Fitting a nanobody to a bacterial DAC domain

A surface that mixes lysines with exposed hydrocarbon poses a chemical problem. Its charged groups need partners or continued access to water, while its nonpolar groups are best covered by side chains of matching shape. The site considered here, on a DAC domain-containing protein from Gammaproteobacteria, is such a surface, and the binder is a nanobody. All structures and binding effects described below are computed, not measured.

The target sequence is: MFLNVVIDKVNKGLPIGFTGLGIILIDEEIGSLPVSPLLSEIGFQSKLSDAKKIVDFLFSISNVTDERHDGFHIVSQKKGLSKISQYFSPTIPQDFNGTVFDVGARYRTAQYGSLYENVTSVIVVSQKGQISVAKDGCVELIVE

The starting nanobody is: EVQLVESGGGLVQAGGSLRLSCVASGIIVEDHVMAWYRQPPGNERDWVATIVDDDISYADSVKGRFTVSRDNAKNTLYLQMNSLEPEDTATYYCWDVTEYIWGQGTLVTVSS

Structure prediction before any mutation:
Amino acid sequence: MFLNVVIDKVNKGLPIGFTGLGIILIDEEIGSLPVSPLLSEIGFQSKLSDAKKIVDFLFSISNVTDERHDGFHIVSQKKGLSKISQYFSPTIPQDFNGTVFDVGARYRTAQYGSLYENVTSVIVVSQKGQISVAKDGCVELIVE
Amino acid sequence: EVQLVESGGGLVQAGGSLRLSCVASGIIVEDHVMAWYRQPPGNERDWVATIVDDDISYADSVKGRFTVSRDNAKNTLYLQMNSLEPEDTATYYCWDVTEYIWGQGTLVTVSS
């Protein structure tokens, strides 16, 4: 499972200068997700489909000196790494009454983004390696 | 035990070229996420390039001038550096992102 690969990477240790990261895990296709690139995508193409290699790569770019560190990255469970460095702007549901996860924009974005039908979950890793998973509008902290 | 050994550094005039090598043992380079970093004198290490499978990405400051390649038979990662500028002066490091292992570095000095 992709989440287990993320957990294993954090347990192995964080790279120096790690800025945290956000991962939108989708089943197959991006569809109509409200994302737009933070960086020019001219020439960007990825063939990465192995979960361990994807996670290693995403952790490696999560550094303030790497412009790709910002935003959310999109991983398809069926197709692999689809996009990086996306501005993710999910809408707040009309009658959302769940608990708002109030520890920053990245986490709230993950919470609302996890309500989209094609999103399996949104994974957020803090700068210190705390892992949160948003699924169906619910955010769960992964205990060590 | 995993070891990465960089070589190929030296003194070169601006506009010149160098090819750096990173010979690995204890891992199969093709199976890992590998990167090149550099540390200018008195500064922190900066990312240069990353290679995983056939996907190669470069820092904007080196795009079009530097090329990463891999020789799987020799278990070696290369960095071809063209059109060198004095700002490229640094110690260059090979980095196994998968194992968090650094090489010992090779010094590149670009004179004006």
């Amino acid at each position: 499972m992709f989440l287990n690969v993320v957990i294993d990477k954090v347990n192995k240790g964080l790279p120096i200068g790690f800025t945290g990261l956000g991962i939108i895990l989708i089943d197959e296709e991006i569809g109509s997700l409200p994302v737009s690139p933070l960086l020019s995508e001219i020439g960007f193409q990825s063939k990465l489909s192995d979960a361990k290699k994807i996670v290693d790569f995403l952790f490696s770019i999560s550094n303030v000196t790497d412009e790709r560190h910002d935003g959310f990255h999109i991983v398809s469970q069926k197709k692999g790494l689809s996009k990086i460095s996306q501005y993710f702007s999910p809408t707040i549901p009309q009658d959302f009454n769940g608990t708002v996860f109030d520890v920053g924009a990245r986490y709230r974005t993950a919470q609302y983004g996890s309500l989209y039908e094609n999103v399996t979950s949104v994974i957020v890793v803090s700068q210190k390696g705390q892992i949160s998973v948003a699924k169906d509008g619910c955010v769960e902290l992964i205990v060590e | 035990e995993v070891q990465l050994v960089e070589s190929g550094g030296g003194l070169v005039q601006a506009g010149g070229s160098l090819r750096l090598s990173c010979v690995a043992s204890g891992i199969i380079v093709e199976d890992h996420v590998m990167a090149w970093y550099r540390q200018p004198p008195g500064n922190e290490r900066d990312w240069v390039a990353t290679i995983v499978d056939d996907d190669i990405s470069y820092a904007d400051s080196v795009k079009g001038r530097f090329t990463v390649s891999r020789d799987n038979a020799k278990n070696t990662l290369y960095l071809q550096m063209n059109s060198l500028e004095p700002e490229d002066t640094a110690t260059y490091y090979c980095w196994d992102v998968t194992e968090y292992i650094w090489g010992q570095g090779t010094l590149v000095t670009v004179s004006s």

Numbering is sequential along each chain and follows no antibody scheme. At the start, the binder's CDR2 lies against target S46, L48, K53 and F57, while CDR3 reaches target K9, K12 and the loop from G13 to P15. Each step applies one or more edits to the incumbent, the best design so far, and is compared with it.

The first step is V52F, in CDR2, and the modelled interaction gets weaker. The binder's valine rests against target L48 and K53, whereas the phenylalanine variant has no reliable placement on the target. A ring offers more nonpolar surface, but this spot probably lacks the room for it.

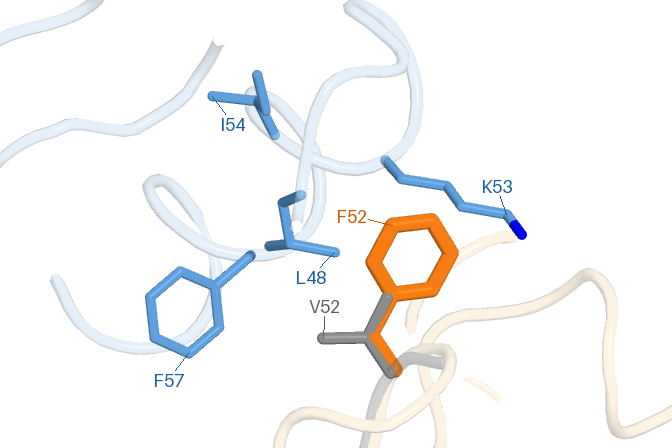
V52F overlaid on the incumbent's pose near target L48, K53 and F57, with the old side chain gray, the new one orange and target residues blue. These views use one predicted model apiece and draw its polar contacts as dashes; the description keeps to bonds found in a majority of the models.

Y100W, in CDR3, comes out behind in the prediction. The tyrosine lies along target K9, G13, L14 and P15 and hydrogen bonds to the G13 backbone. With tryptophan, the model cannot settle on a complex, perhaps because the larger double ring fits poorly against this loop.

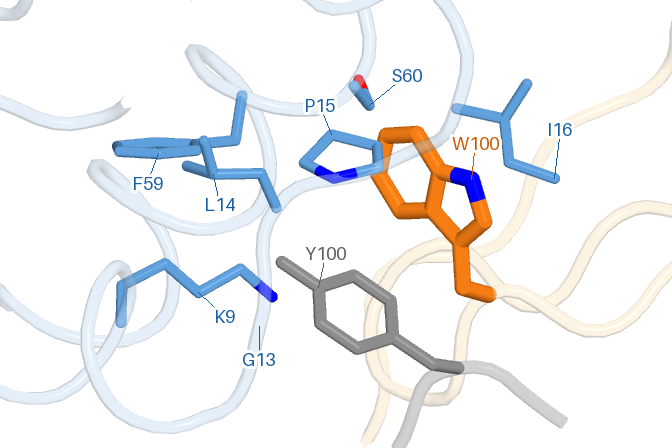
Y100W beside target K9, G13, L14 and P15.

With D31N, in CDR1, predicted binding is reduced. The aspartate only grazes target K53, yet swapping it for an amide of nearly the same shape leaves the docking uncertain. A negative charge may be useful near that lysine even without close contact.

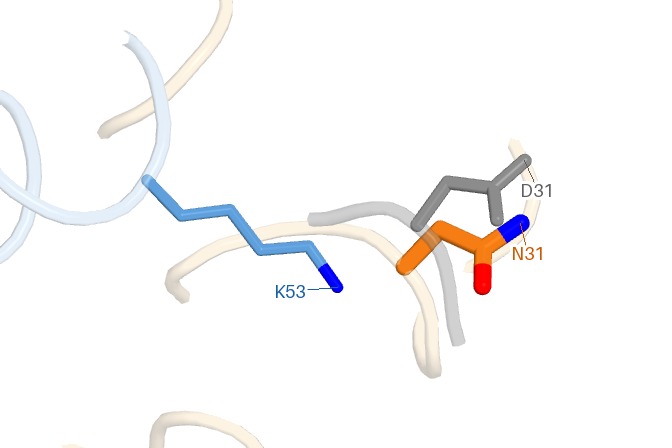
D31N and target K53.

D31N+V52T is computed to be unfavorable. Besides removing the same charge, it puts a hydroxyl in place of one of the valine methyls at the contact with target L48 and K53. No dependable pose emerges, and because D31N already loses alone, the threonine's own effect is unknown.

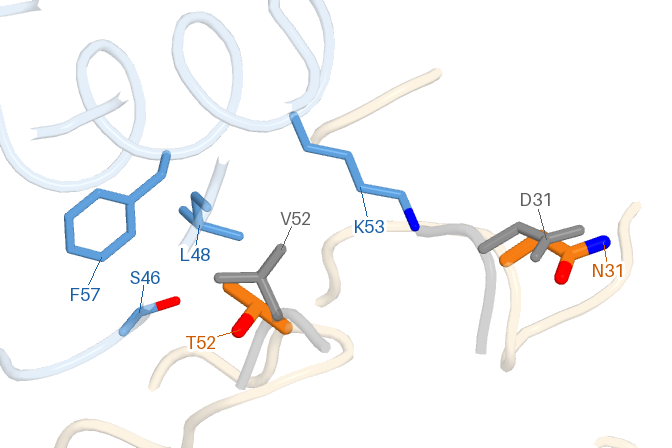
D31N+V52T, with target S46, L48, K53 and F57.

D31F makes the nanobody less likely to bind, by the model. An aromatic ring could in principle lie along the hydrocarbon stem of target K53, but no convincing complex is found. Like asparagine, phenylalanine gives up the acid, which may be their shared handicap.

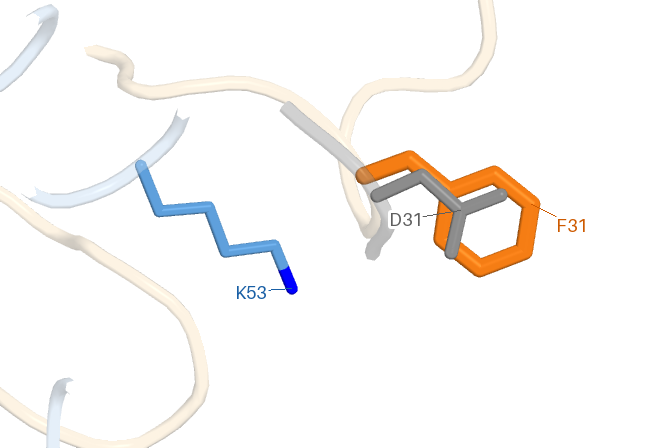
D31F near target K53.

Next comes E30L+V97M+Y100W, which falls behind in the prediction. Binder E30 is another CDR1 acid at the fringe of target K53, while V97 in CDR3 touches target S60 and bonds through its backbone to K9. The variant's position is unresolved, and since it includes the unfavorable Y100W, little can be said about the leucine or methionine.

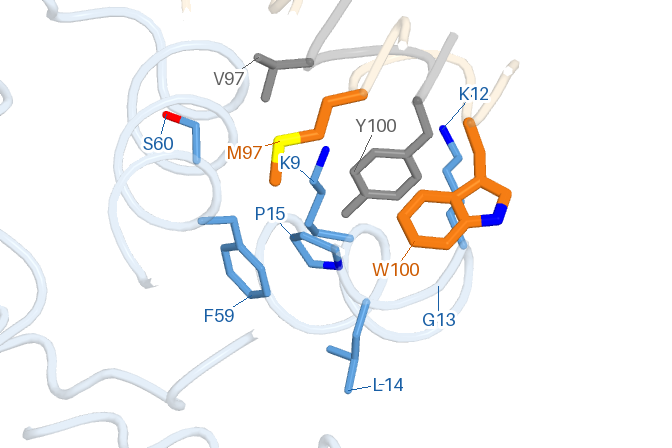
V97M and Y100W among target K9, K12, G13, P15 and S60.

For V33W+T50F+D53E, the modelled interaction weakens. In the incumbent, V33 of CDR1 sits on target D56, T50 of CDR2 sits on target F57, and binder D53 forms a salt bridge with target K53. The edits add two large rings and lengthen the acid. Crowding is a plausible cause, though there is no trustworthy structure to show it.

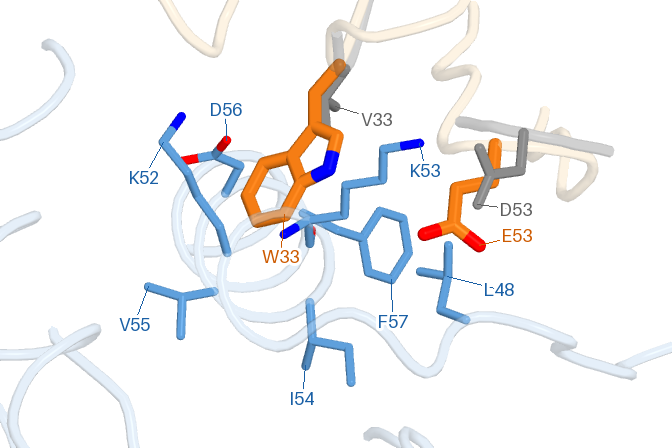
V33W and D53E superimposed on the incumbent's pose, by target L48, K53, D56 and F57.

V97I is unfavorable in the computation. Isoleucine adds just one carbon to the valine that meets target S60, yet the model loses its confidence in the complex. The fit may be tight enough that extra bulk disturbs the valine's backbone hydrogen bond to target K9.

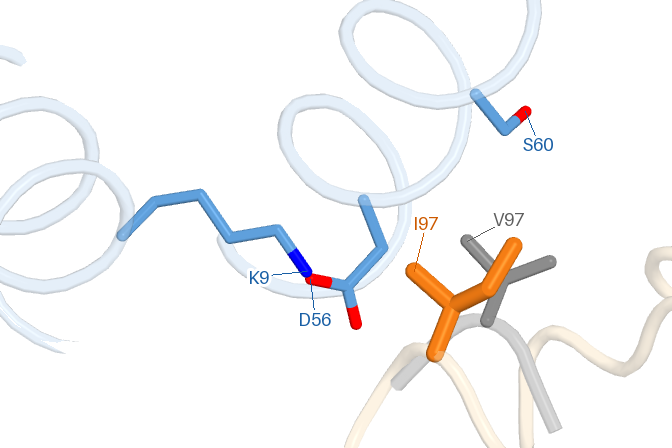
V97I with target K9, D56 and S60.

Predicted binding drops with V52F+D55Q+T98Y. Binder D55, in CDR2, hydrogen bonds to target S46 and the K47 backbone, and T98, in CDR3, bonds to target D56 and, through its backbone, to K12. No firm pose shows what replaces these bonds. V52F is unfavorable alone, so the other edits cannot be judged.

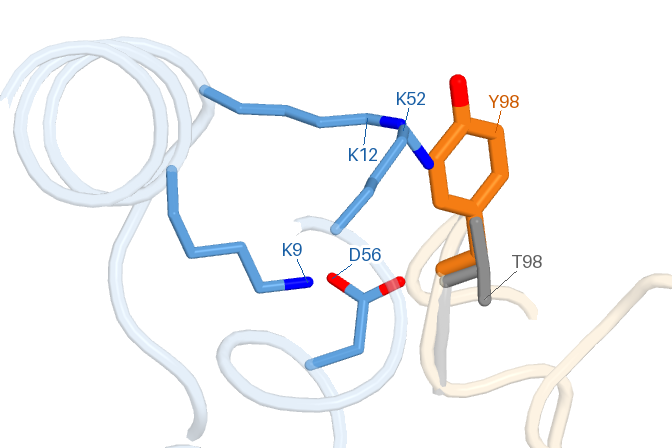
T98Y laid onto the incumbent's pose near target K9, K12, K52 and D56.

The step V52Q+D53G+Y100H leaves the design less likely to bind in the model. It makes the valine against target L48 polar, deletes the acid paired with target K53, and shrinks the ring on the target's G13 loop. The resulting arrangement is uncertain, and any of these changes could be responsible.

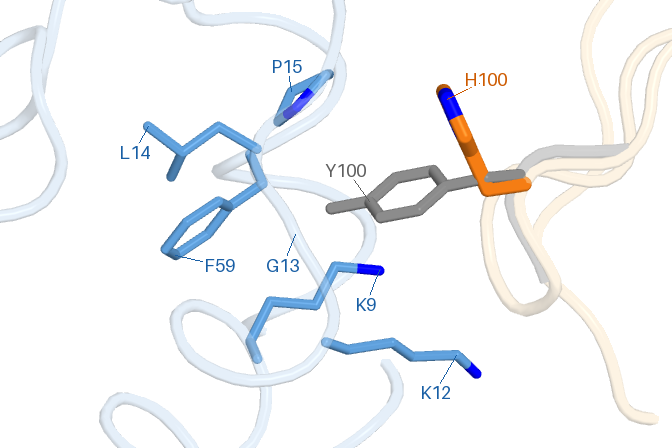
Y100H overlaid on the incumbent's pose beside target K9, K12, G13 and P15.

V33Y+T50M+E99W comes out behind the incumbent in the prediction. Larger side chains replace the compact ones on target D56 and F57, and CDR3 gives up the glutamate that forms a salt bridge with target K12. With no credible docking to inspect, added bulk and lost charge both remain possible explanations.

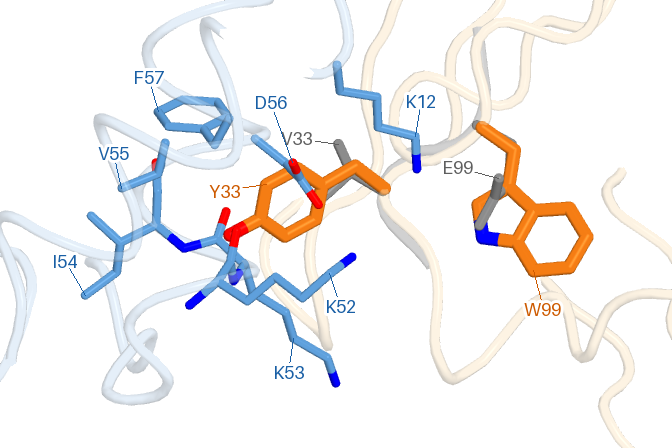
V33Y and E99W placed on the incumbent's pose, with target K12, K53, D56 and F57.

D31K+D55N reduces predicted binding. The first edit puts a positive charge near target K53, and the second neutralizes the aspartate bonded to target S46 and K47. The model finds no clear pose. Repulsion between lysines would agree with the earlier edits at binder position 31, but this pair does not isolate it.

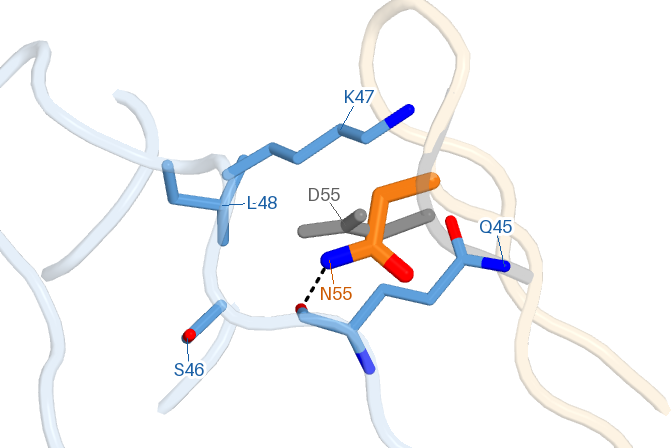
D55N next to target Q45, S46, K47 and L48.

With I56T+S57A+Y100H, the modelled interaction gets much stronger, and the pose shifts. In CDR2, binder S57 had hydrogen bonded to target R68, whereas alanine now nestles against target F57 and I61. Binder I56 had no lasting contact, and threonine just brushes target F57. In CDR3, histidine lies on target K12 and G13, giving up the tyrosine's hydrogen bond to the G13 backbone.

Elsewhere, the binder's framework W47 moves from target R68 to I61 and N63, and binder V33 gains contact with target K53. Binder D53 stops packing against that lysine, and D55 loses its bond to the target's K47 backbone. Better coverage of the nonpolar F57 and I61 patch may drive the gain, but no single edit can take the credit, and Y100H has also appeared in a losing combination. All three edits are carried forward in the new incumbent.

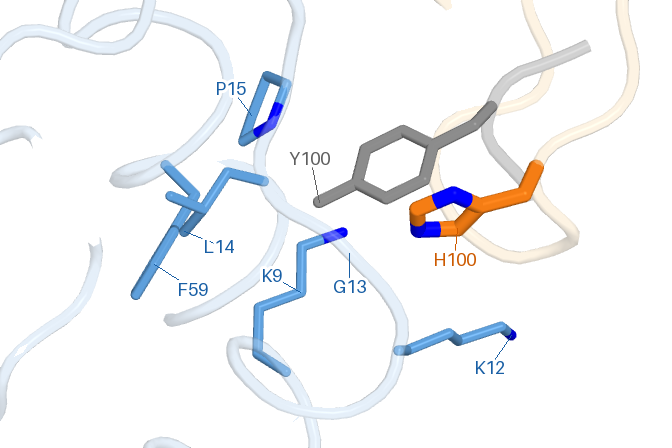
Y100H with target K9, K12, G13, L14 and P15.

D54E, in CDR2, leaves predicted binding essentially unchanged. The aspartate has no persistent partner, while the longer glutamate reaches target K47 and forms a salt bridge. An exposed ion pair often gains little over the water it displaces, which may be the case here. The edit is not kept.

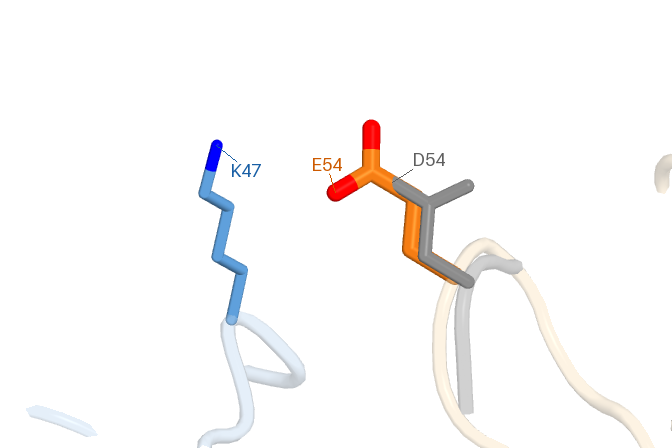
D54E and target K47.

T50S is computed to be strongly unfavorable. In the incumbent, binder T50 fits against target F57 and S60 and hydrogen bonds to S60. Serine keeps the hydroxyl and lacks only a methyl, yet no reliable complex remains. That methyl probably fills space against the target and helps hold the hydroxyl in position.

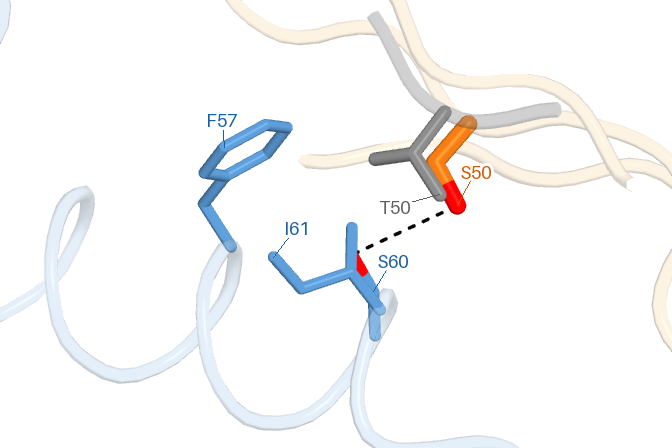
T50S beside target F57, S60 and I61.

D31E+E99D comes out ahead in the prediction. Binder position 31 skims target K53 both before and after. Binder E99, by now only lightly touching target K12, becomes an aspartate with no regular contact. Both edits preserve the negative charge, but the contacts do not explain the gain or say which edit supplies it. The pair joins the incumbent.

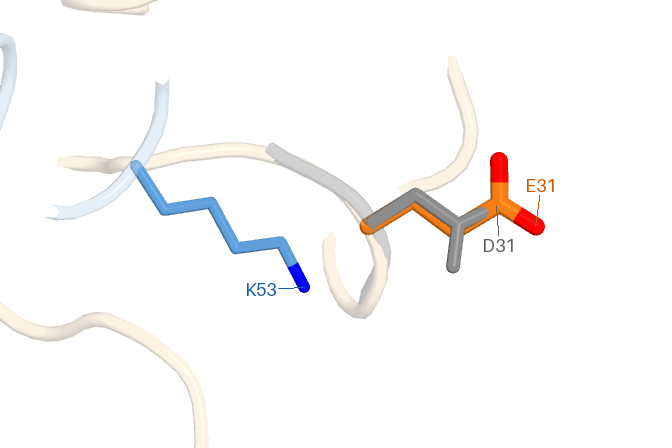
D31E near target K53.

After T56L+A57S, the design is far less likely to bind, by the model. Binder T56 lightly touches target F44 and F57, and binder A57 rests on that same F57. The variant cannot be placed with confidence. Returning a hydroxyl to a nonpolar contact could be costly, although the bulkier leucine may also contribute.

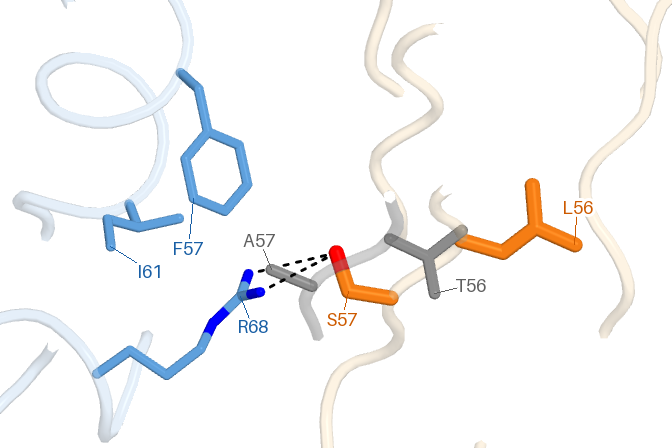
T56L+A57S with target F57, I61 and R68.

With D55L, predicted binding is improved. The aspartate hydrogen bonds to target S46 but also lies against L48 and F57, a greasy setting for a charge. Leucine trades these contacts for packing on target F44 and F57. Farther away, the binder's framework K63 loses its hydrogen bond to the target's S40 backbone and its salt bridge with target E41. Covering the aromatic rings with hydrocarbon appears to outweigh these losses, and the edit is kept.

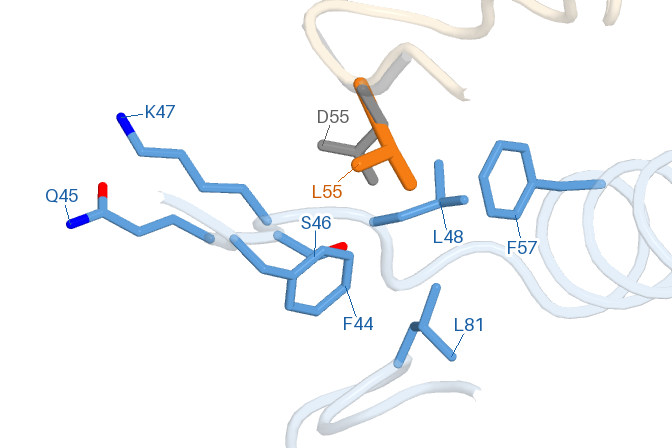
D55L among target F44, S46, L48 and F57.

The best design overall is therefore D31E+D55L+I56T+S57A+E99D+Y100H. It comes out far ahead of the start in the prediction, with a confidently modelled interface.

Its sequence is: EVQLVESGGGLVQAGGSLRLSCVASGIIVEEHVMAWYRQPPGNERDWVATIVDDLTAYADSVKGRFTVSRDNAKNTLYLQMNSLEPEDTATYYCWDVTDHIWGQGTLVTVSS

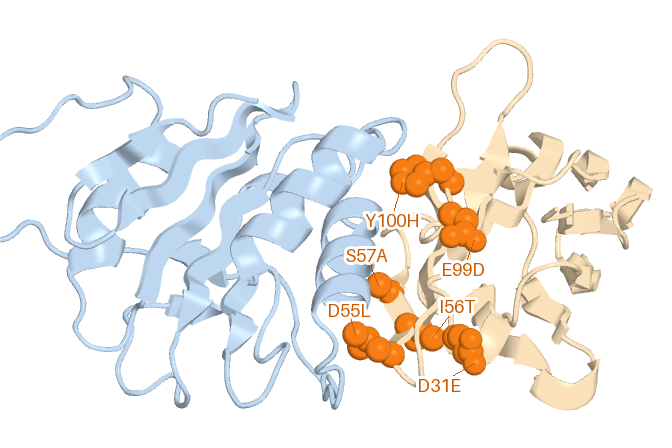
The final complex, with the target pale blue, the binder pale orange and the side chains that differ from the start shown as orange spheres.

The predictions favor a binder that surrounds target F57 with compact, largely nonpolar side chains. Binder T50, V52, L55 and A57 all touch that ring, with T50 also hydrogen bonding to target S60, V52 reaching L48 and K53, and L55 reaching F44. Binder V33 covers target K53 and D56. The framework extends the interface, with binder W47 on target I61 and N63, and binder R45 and W102 on target I16.

Around this core, the model prefers acids near target K53, where binder D53 makes a salt bridge and position 31 does best as aspartate or glutamate. In CDR3, it favors valine at 97, packed on target D56 and S60 with its backbone bonded to K9. It also accommodates histidine at 100, which in the final design bonds to target K9 and lies on K12 and G13.

The clearest things to avoid, according to the predictions, are a ring at binder position 52, isoleucine at 97, tryptophan at 100 and loss of the acid at 31, all tested in the starting design, along with loss of the threonine methyl at 50 in the shifted pose. An added salt bridge to target K47 brings no clear computed benefit, whereas a well-fitted nonpolar contact with target F44 and F57 does.